Client: The binder covers a patch of helices and neighboring loops on YuzD, a putative disulfide oxidoreductase from Bacillus subtilis.

The target is: MMKPVMLSVYGAENVCASCVNMPTAKDTYEWLEAALKRKYPNQPFEMQYIDIHEPPDNEHAKELAEKIRNDEYFYPLVLVEDKIVGEGNPKLKDVYEEMEKHGYTENR

The starting nanobody is: QVQLVESGGGLVQAGGSLRLSCAASGFNSDDYLMAWFRRAPGKEREFVAAIFWDIGYTFYTDSVKGRFTISRDHAKNTVSLQMNSLRPEDTAVYYCAAEENAGMARREEAYDYWGQGTRVTVSA

Folding the sequences together gives this model.
């Protein structure tokens, strides 16, 4: 049985007033979830949204959230497992390619 | 080659409705993002609405939420923009655009293909 991968979307709910026209990390989470469910309908995966101001209690997430807060990365930041696959404006093709390296196949 | 052709522009009074259409051809896949942009007189082109062609997910600029609806028709290879409750500030040339290798994009630099535009005038 294939081990479900974890996708992580890092971001913040209230970025700034001047960023109102940029996609939120919540928006990115939602459209990625819809896209992956459509692309891999019978192959389960897990997703999490990580608030960079309240990261979960593990060292990798805390370190990455701090780097985003220090402007070392742009958010939304998207990972498949521990690999960054999108920064700021993730592309579906890049996400799909990384998923397929983990054994996912398009079920059309 | 990819071609986008807009239609449906015209003159309409404030409070009225108009439906724009974008005929798309030449795509080799269903992995693209379709969008409408607009350019008002004296302003830069701005994002209005987008739809992922395959998955149907949509998003909008805040000023048109609740008034505009983007949709697509796979059988006709078209994307449409239903514009309701039009205001004079909606007056612009409206452009259809497409991003190959779809991602969530609001900036015009992300879009690979563009139509020539259709003019919408909303009178007070």
């Amino acid at each position: 049985m294939m081990k479900p991968v974890m996708l992580s979307v890092y971001g913040a709910e209230n970025v700034c007033a001047s960023c109102v026209n940029m996609p939120t990390a919540k928006d990115t989470y939602e459209w990625l979830e819809a896209a992956l469910k459509r692309k891999y309908p019978n192959q389960p995966f897990e997703m999490q949204y990580i608030d960079i101001h309240e990261p979960p209690d593990n060292e990798h997430a805390k370190e990455l959230a701090e780097k985003i807060r220090n402007d070392e990365y742009f958010y939304p930041l998207v990972l498949v497992e521990d690999k960054i696959v999108g920064e700021g404006n993730p592309k579906l093709k890049d996400v799909y390619e990384e998923m397929e390296k983990h054994g996912y196949t398009e079920n059309r | 080659q990819v071609q986008l052709v807009e239609s449906g522009g015209g003159l309409v009074q404030a409070g009225g409705s108009l439906r724009l259409s974008c005929a798309a051809s030449g795509f080799n896949s269903d992995d693209y993002l379709m969008a409408w942009f607009r350019r008002a007189p004296g302003k830069e082109r701005e994002f209005v609405a987008a739809i992922f062609w395959d998955i149907g997910y949509t998003f909008y600029t805040d000023s048109v939420k609740g008034r505009f609806t983007i949709s697509r028709d796979h059988a006709k290879n078209t994307v449409s923009l239903q514009m309701n409750s039009l205001r004079p500030e909606d007056t612009a040339v409206y452009y259809c655009a497409a991003e190959e290798n779809a991602g969530m994009a609001r900036r015009e630099e992300a879009y690979d293909y563009w139509g020539q535009g259709t003019r919408v005038t909303v009178s007070a």

Consultant: Nothing here is measured in a lab: structures and outcomes alike are computed predictions. Numbering is sequential along each chain, without an antibody scheme. Every change is in the binder, and each design is compared with its parent, the best so far.

Client: What is your verdict on Tyr57Asn in CDR2 with Arg106Thr in CDR3: a help, a hindrance, or neither?

Consultant: The starting binder cannot be placed reliably, so the old contacts are unknown. The pair is a predicted hindrance. This design's placement is also uncertain, so contacts offer no explanation.

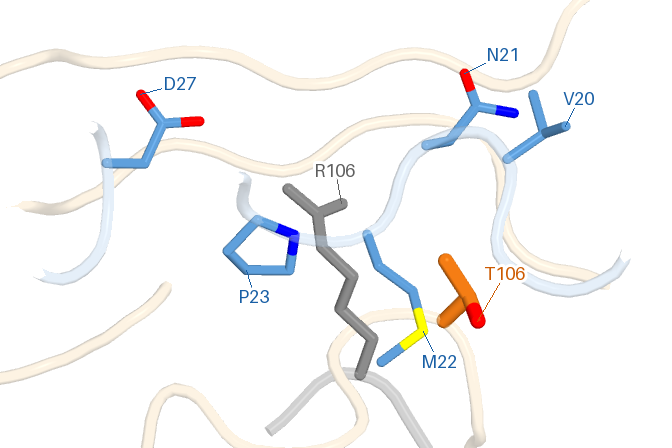
Arg106Thr near target Asn21, Met22 and Pro23, with the old side chain gray, the new one orange and target residues blue. Throughout, dashed lines are the polar contacts of just the one model drawn; the discussion ignores those that don't recur across predictions.

Client: Is Asn101Gln with Ala105Gln, both in CDR3, an improvement over the parent?

Consultant: Again the old contacts are unknown. It is a predicted step backward, with no dependable pose to show why.

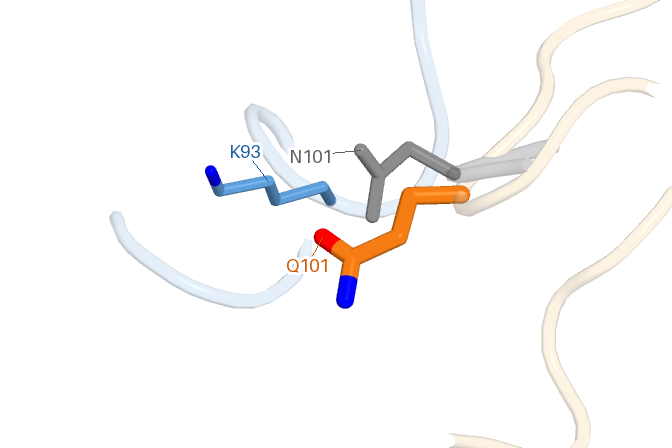
Asn101Gln beside target Lys93.

Client: Where does Ile55Phe in CDR2 with Gly103Ser in CDR3 land?

Consultant: Neither old residue has contacts I can trust. The design is predicted far above the parent and replaces it. Phe55 rests against the target's helical Ala34, Ala35 and Arg38, while Ser103 hydrogen-bonds to target Asn89 and touches Lys91. An aromatic ring plausibly covers the small alanines well, and a hydroxyl suits the loop, but this comparison cannot divide the credit.

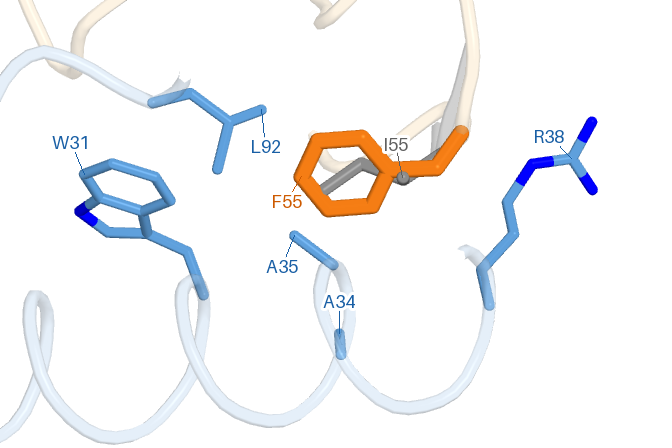
Ile55Phe with target Trp31, Ala34, Ala35, Arg38 and Leu92.

Client: If I drop Asn101Asp with Arg106Asn from the panel, do I miss a better binder?

Consultant: In the parent, Asn101's backbone hydrogen-bonds to target Lys91, and Arg106 lies against target Asn21. Yes, keep it: predicted binding improves, and both changes carry forward. Asp101 retains the backbone bond, and Asn106 hydrogen-bonds to target Asn21's backbone, so a short amide may fit that loop better.

Elsewhere, Phe55 gains target Trp31 and Leu92, and binder Tyr57 bonds to target Glu30. Binder Arg72 no longer sits near the like-charged target Arg38, though Ser103 and Met104 each give up a bond to target Asn89.

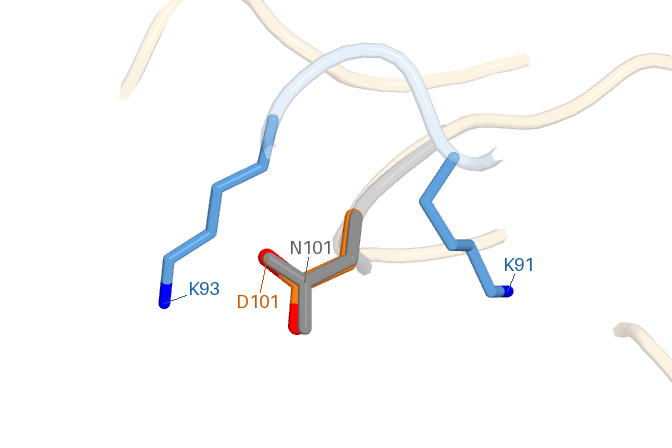
Asn101Asp with target Lys91 and Lys93.

Client: Tell me what Glu99Arg with Asp101Ser does to affinity.

Consultant: Glu99, in CDR3, forms a salt bridge with target Lys91, which Asp101's backbone also bonds to. The pair sharply lowers predicted affinity, and no reliable pose remains. Arginine may repel that lysine, although the serine could contribute too.

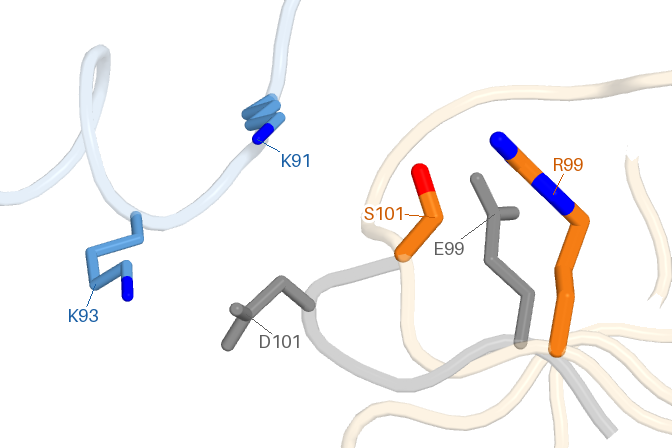
Glu99Arg and Asp101Ser with target Lys91 and Lys93.

Client: Does Asp101Gln with Ala102Glu help, hinder, or neither?

Consultant: Both old residues bond through their backbones, Asp101 to target Lys91 and Ala102 to target Leu92. The pair hinders predicted binding. Gln101 touches Lys91, Glu102 touches Leu92, and both bond to that leucine's backbone. Met104 regains its bond to target Asn89, but Phe55 loses target Trp31 and Leu92, and Tyr57 its bond to target Glu30. Longer side chains here may ease CDR2 away from the helix.

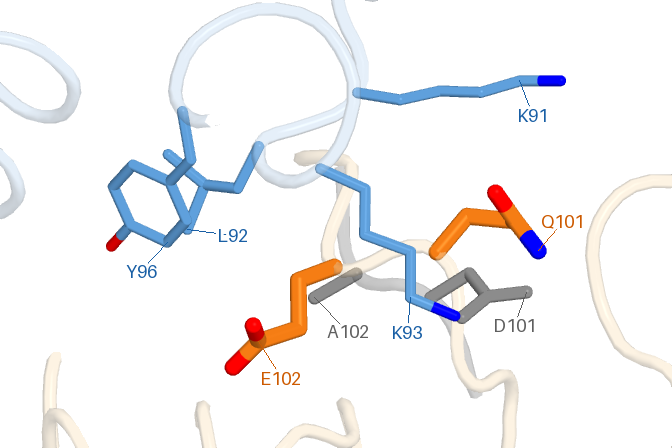
Asp101Gln and Ala102Glu with target Lys91, Leu92, Lys93 and Tyr96.

Client: Does Glu99Asp with Asn106Val improve on the parent?

Consultant: Glu99 pairs with target Lys91, and Asn106 bonds to target Asn21's backbone. The prediction is about on par, so the parent stays. Asp99 makes no lasting contact, but Asp101 takes over the salt bridge. Val106 and binder Phe59 settle against target Met22 and Pro23. These gains may offset the loss of the backbone bonds from binder positions 101 and 102, and of framework Asp62's contact with target Asn21.

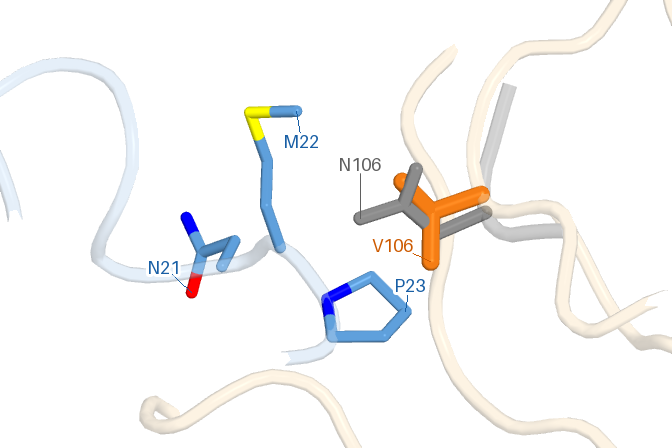
Asn106Val with target Asn21, Met22 and Pro23.

Client: Where does Phe55Ile alone fall relative to the parent?

Consultant: Phe55 touches target Trp31, Ala34, Ala35, Arg38 and Leu92. The design is predicted far below the parent. Of those partners, isoleucine keeps only Ala35 and Arg38, and binder Arg72 again approaches that arginine. This single change shows that Phe55 matters, probably because its ring spans a surface that a shorter, branched side chain cannot.

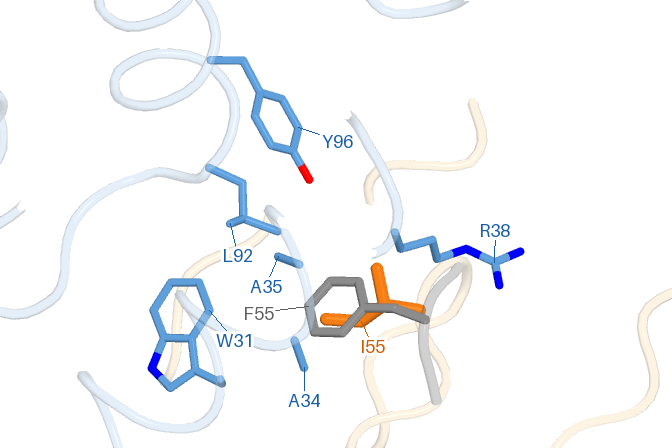
Phe55Ile with target Trp31, Ala34, Ala35, Arg38 and Leu92.

Client: Would skipping Phe55Met with Met104Ser cost me a better binder?

Consultant: Phe55 covers that same patch, and Met104, in CDR3, lies against target Pro23, Asp27 and Trp31. No, drop it: predicted binding declines steeply. The binder has no convincing placement, perhaps because both changes reduce the nonpolar cover around target Trp31.

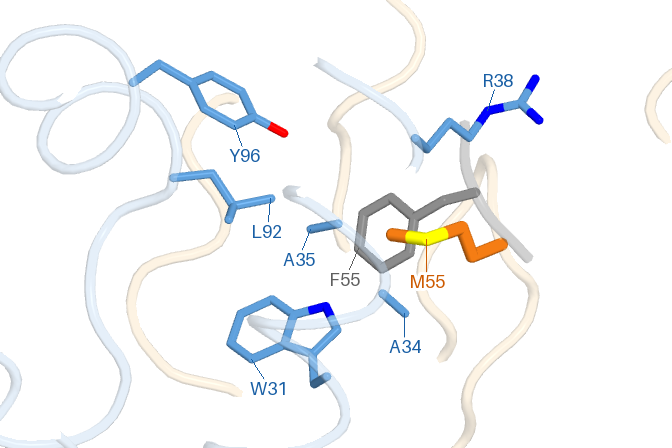
Phe55Met with target Trp31, Ala34, Ala35, Arg38 and Leu92.

Client: What does Phe55Ser with Ser103Met do to affinity?

Consultant: Phe55 holds the helix, while Ser103 bonds to the backbone of target Asn89 and Pro90 and touches Lys91. Expected affinity falls a long way, and the new contacts are uncertain. Losing the ring could be enough, and methionine also lacks serine's hydroxyl.

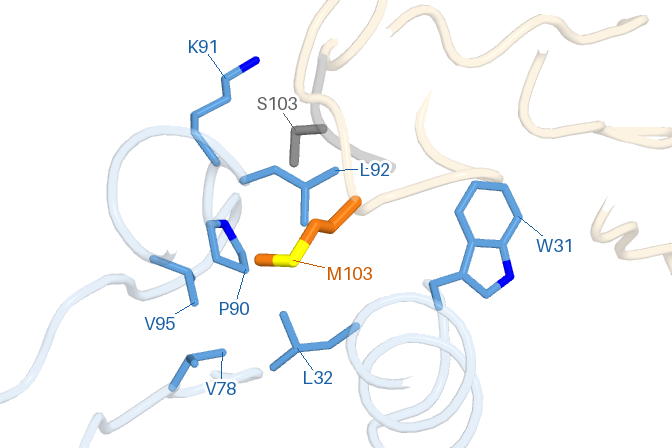
Ser103Met with target Trp31, Pro90, Lys91 and Leu92.

Client: What is your verdict on Asp54Trp with Met104Ile?

Consultant: Asp54, in CDR2, forms a salt bridge with target Arg38, and Met104 meets target Pro23, Asp27 and Trp31. The pair is a major hindrance in the prediction, leaving no trustworthy pose. Trading a charge partner for a bulky ring may be responsible, but this design cannot separate the changes.

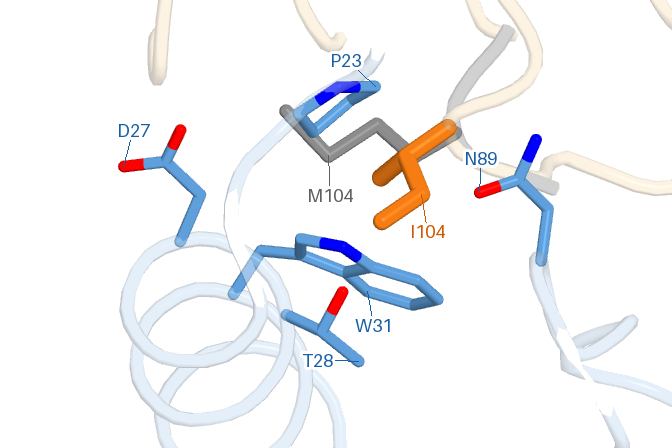
Met104Ile with target Pro23, Asp27, Trp31 and Asn89.

Client: Is Glu99Gln with Ser103Asp an improvement?

Consultant: Both old residues contact target Lys91, and Ser103 also bonds to the loop backbone just before it. This is a large predicted step backward. The binder adopts a different pose, with Gln99 making no stable contact. Asp103 still touches target Lys91 but now bonds to Trp31 and Leu92. Aspartate cannot donate a side-chain hydrogen bond as serine does, which may upset the fit.

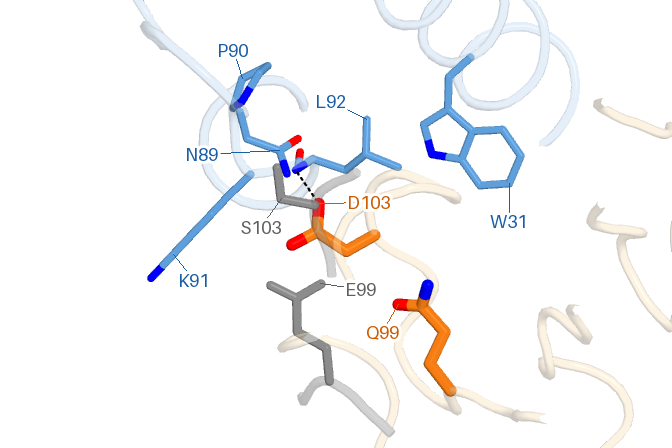
Glu99Gln and Ser103Asp with target Trp31, Asn89, Pro90, Lys91 and Leu92.

Client: Where does Glu99Trp with Met104Ile land?

Consultant: Glu99 bridges to target Lys91, and Met104 rests on target Pro23, Asp27 and Trp31. The design is predicted roughly level with the parent, which stays. Trp99 finds no steady partner, while Ile104 touches target Pro23, Trp31 and Asn89. Phe59 gains target Met22 and Pro23, though binder Asp62, Asp101 and Ser103 lose contacts.

The salt bridge therefore seems dispensable, and Ile104 tolerable. That casts suspicion on Asp54Trp and Ser103Asp in the preceding designs, without isolating either.

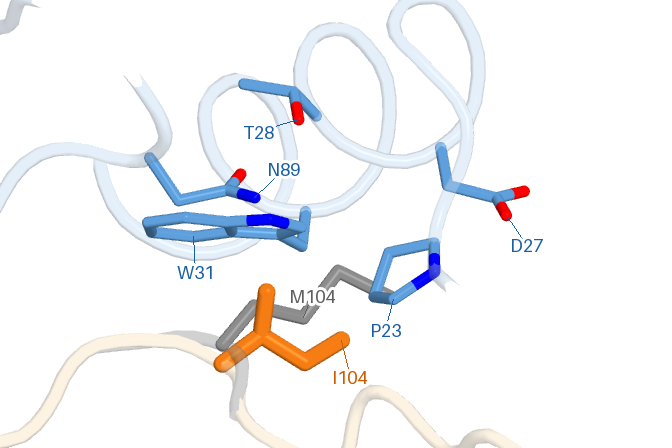
Met104Ile beside target Pro23, Asp27, Trp31 and Asn89.

Client: If I leave out Asp101Asn, do I miss a better binder?

Consultant: Asp101 bonds to target Lys91 through its backbone. Yes, keep it: it is predicted to bind better and becomes the parent. Asn101 retains that bond, and Phe59 gains target Pro23, but the contacts do not clearly explain the preference. Since this restores the starting residue, the earlier gain from Asn101Asp with Arg106Asn traces to Arg106Asn.

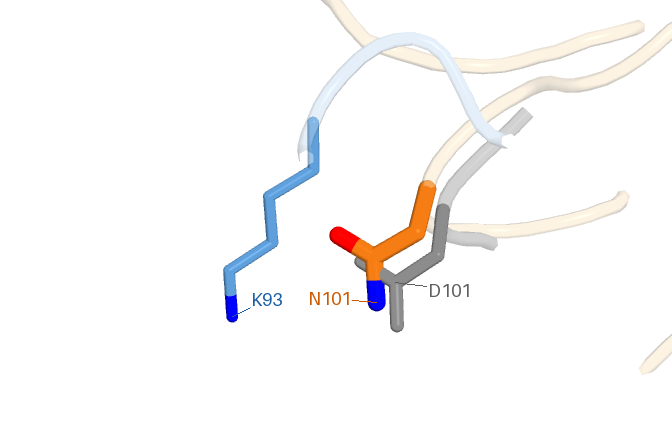
Asp101Asn beside target Lys93.

Client: Which design is best overall?

Consultant: That one, carrying Ile55Phe, Gly103Ser and Arg106Asn. It is predicted to bind far better than the start, with moderate confidence in the modelled interface.

Its sequence is: QVQLVESGGGLVQAGGSLRLSCAASGFNSDDYLMAWFRRAPGKEREFVAAIFWDFGYTFYTDSVKGRFTISRDHAKNTVSLQMNSLRPEDTAVYYCAAEENASMANREEAYDYWGQGTRVTVSA

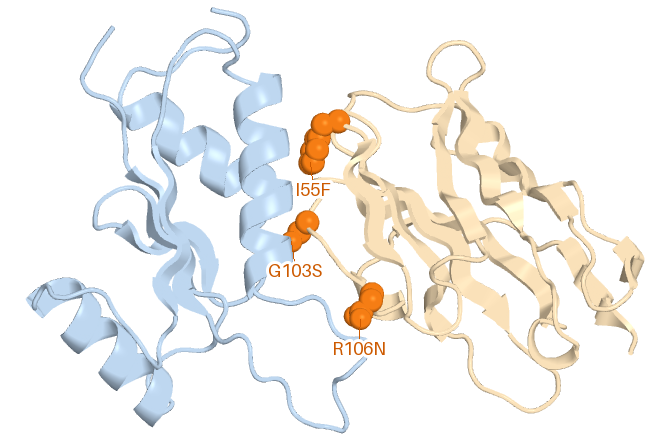
The final complex, with the target pale blue, the binder pale orange and side chains that differ from the start as orange spheres.

Client: What does this target want from a binder?

Consultant: Most clearly, the predictions favor phenylalanine at binder position 55, spanning target Trp31, Ala34, Ala35, Arg38 and Leu92. They also favor asparagine over arginine at 106, bonding to target Asn21's backbone, and asparagine over aspartate at 101.

Paired changes give weaker support for a small hydrogen-bond donor at 103 against the target's Asn89 and Pro90, a nonpolar side chain at 104 on target Pro23 and Trp31, an acid at 54 facing target Arg38, and keeping binder Tyr57 and Ala102.

The predictions argue against giving up the ring at 55 and, more tentatively, against bulk at 54, positive charge at 99, longer side chains at 101 and 102, and a large or acidic residue at 103.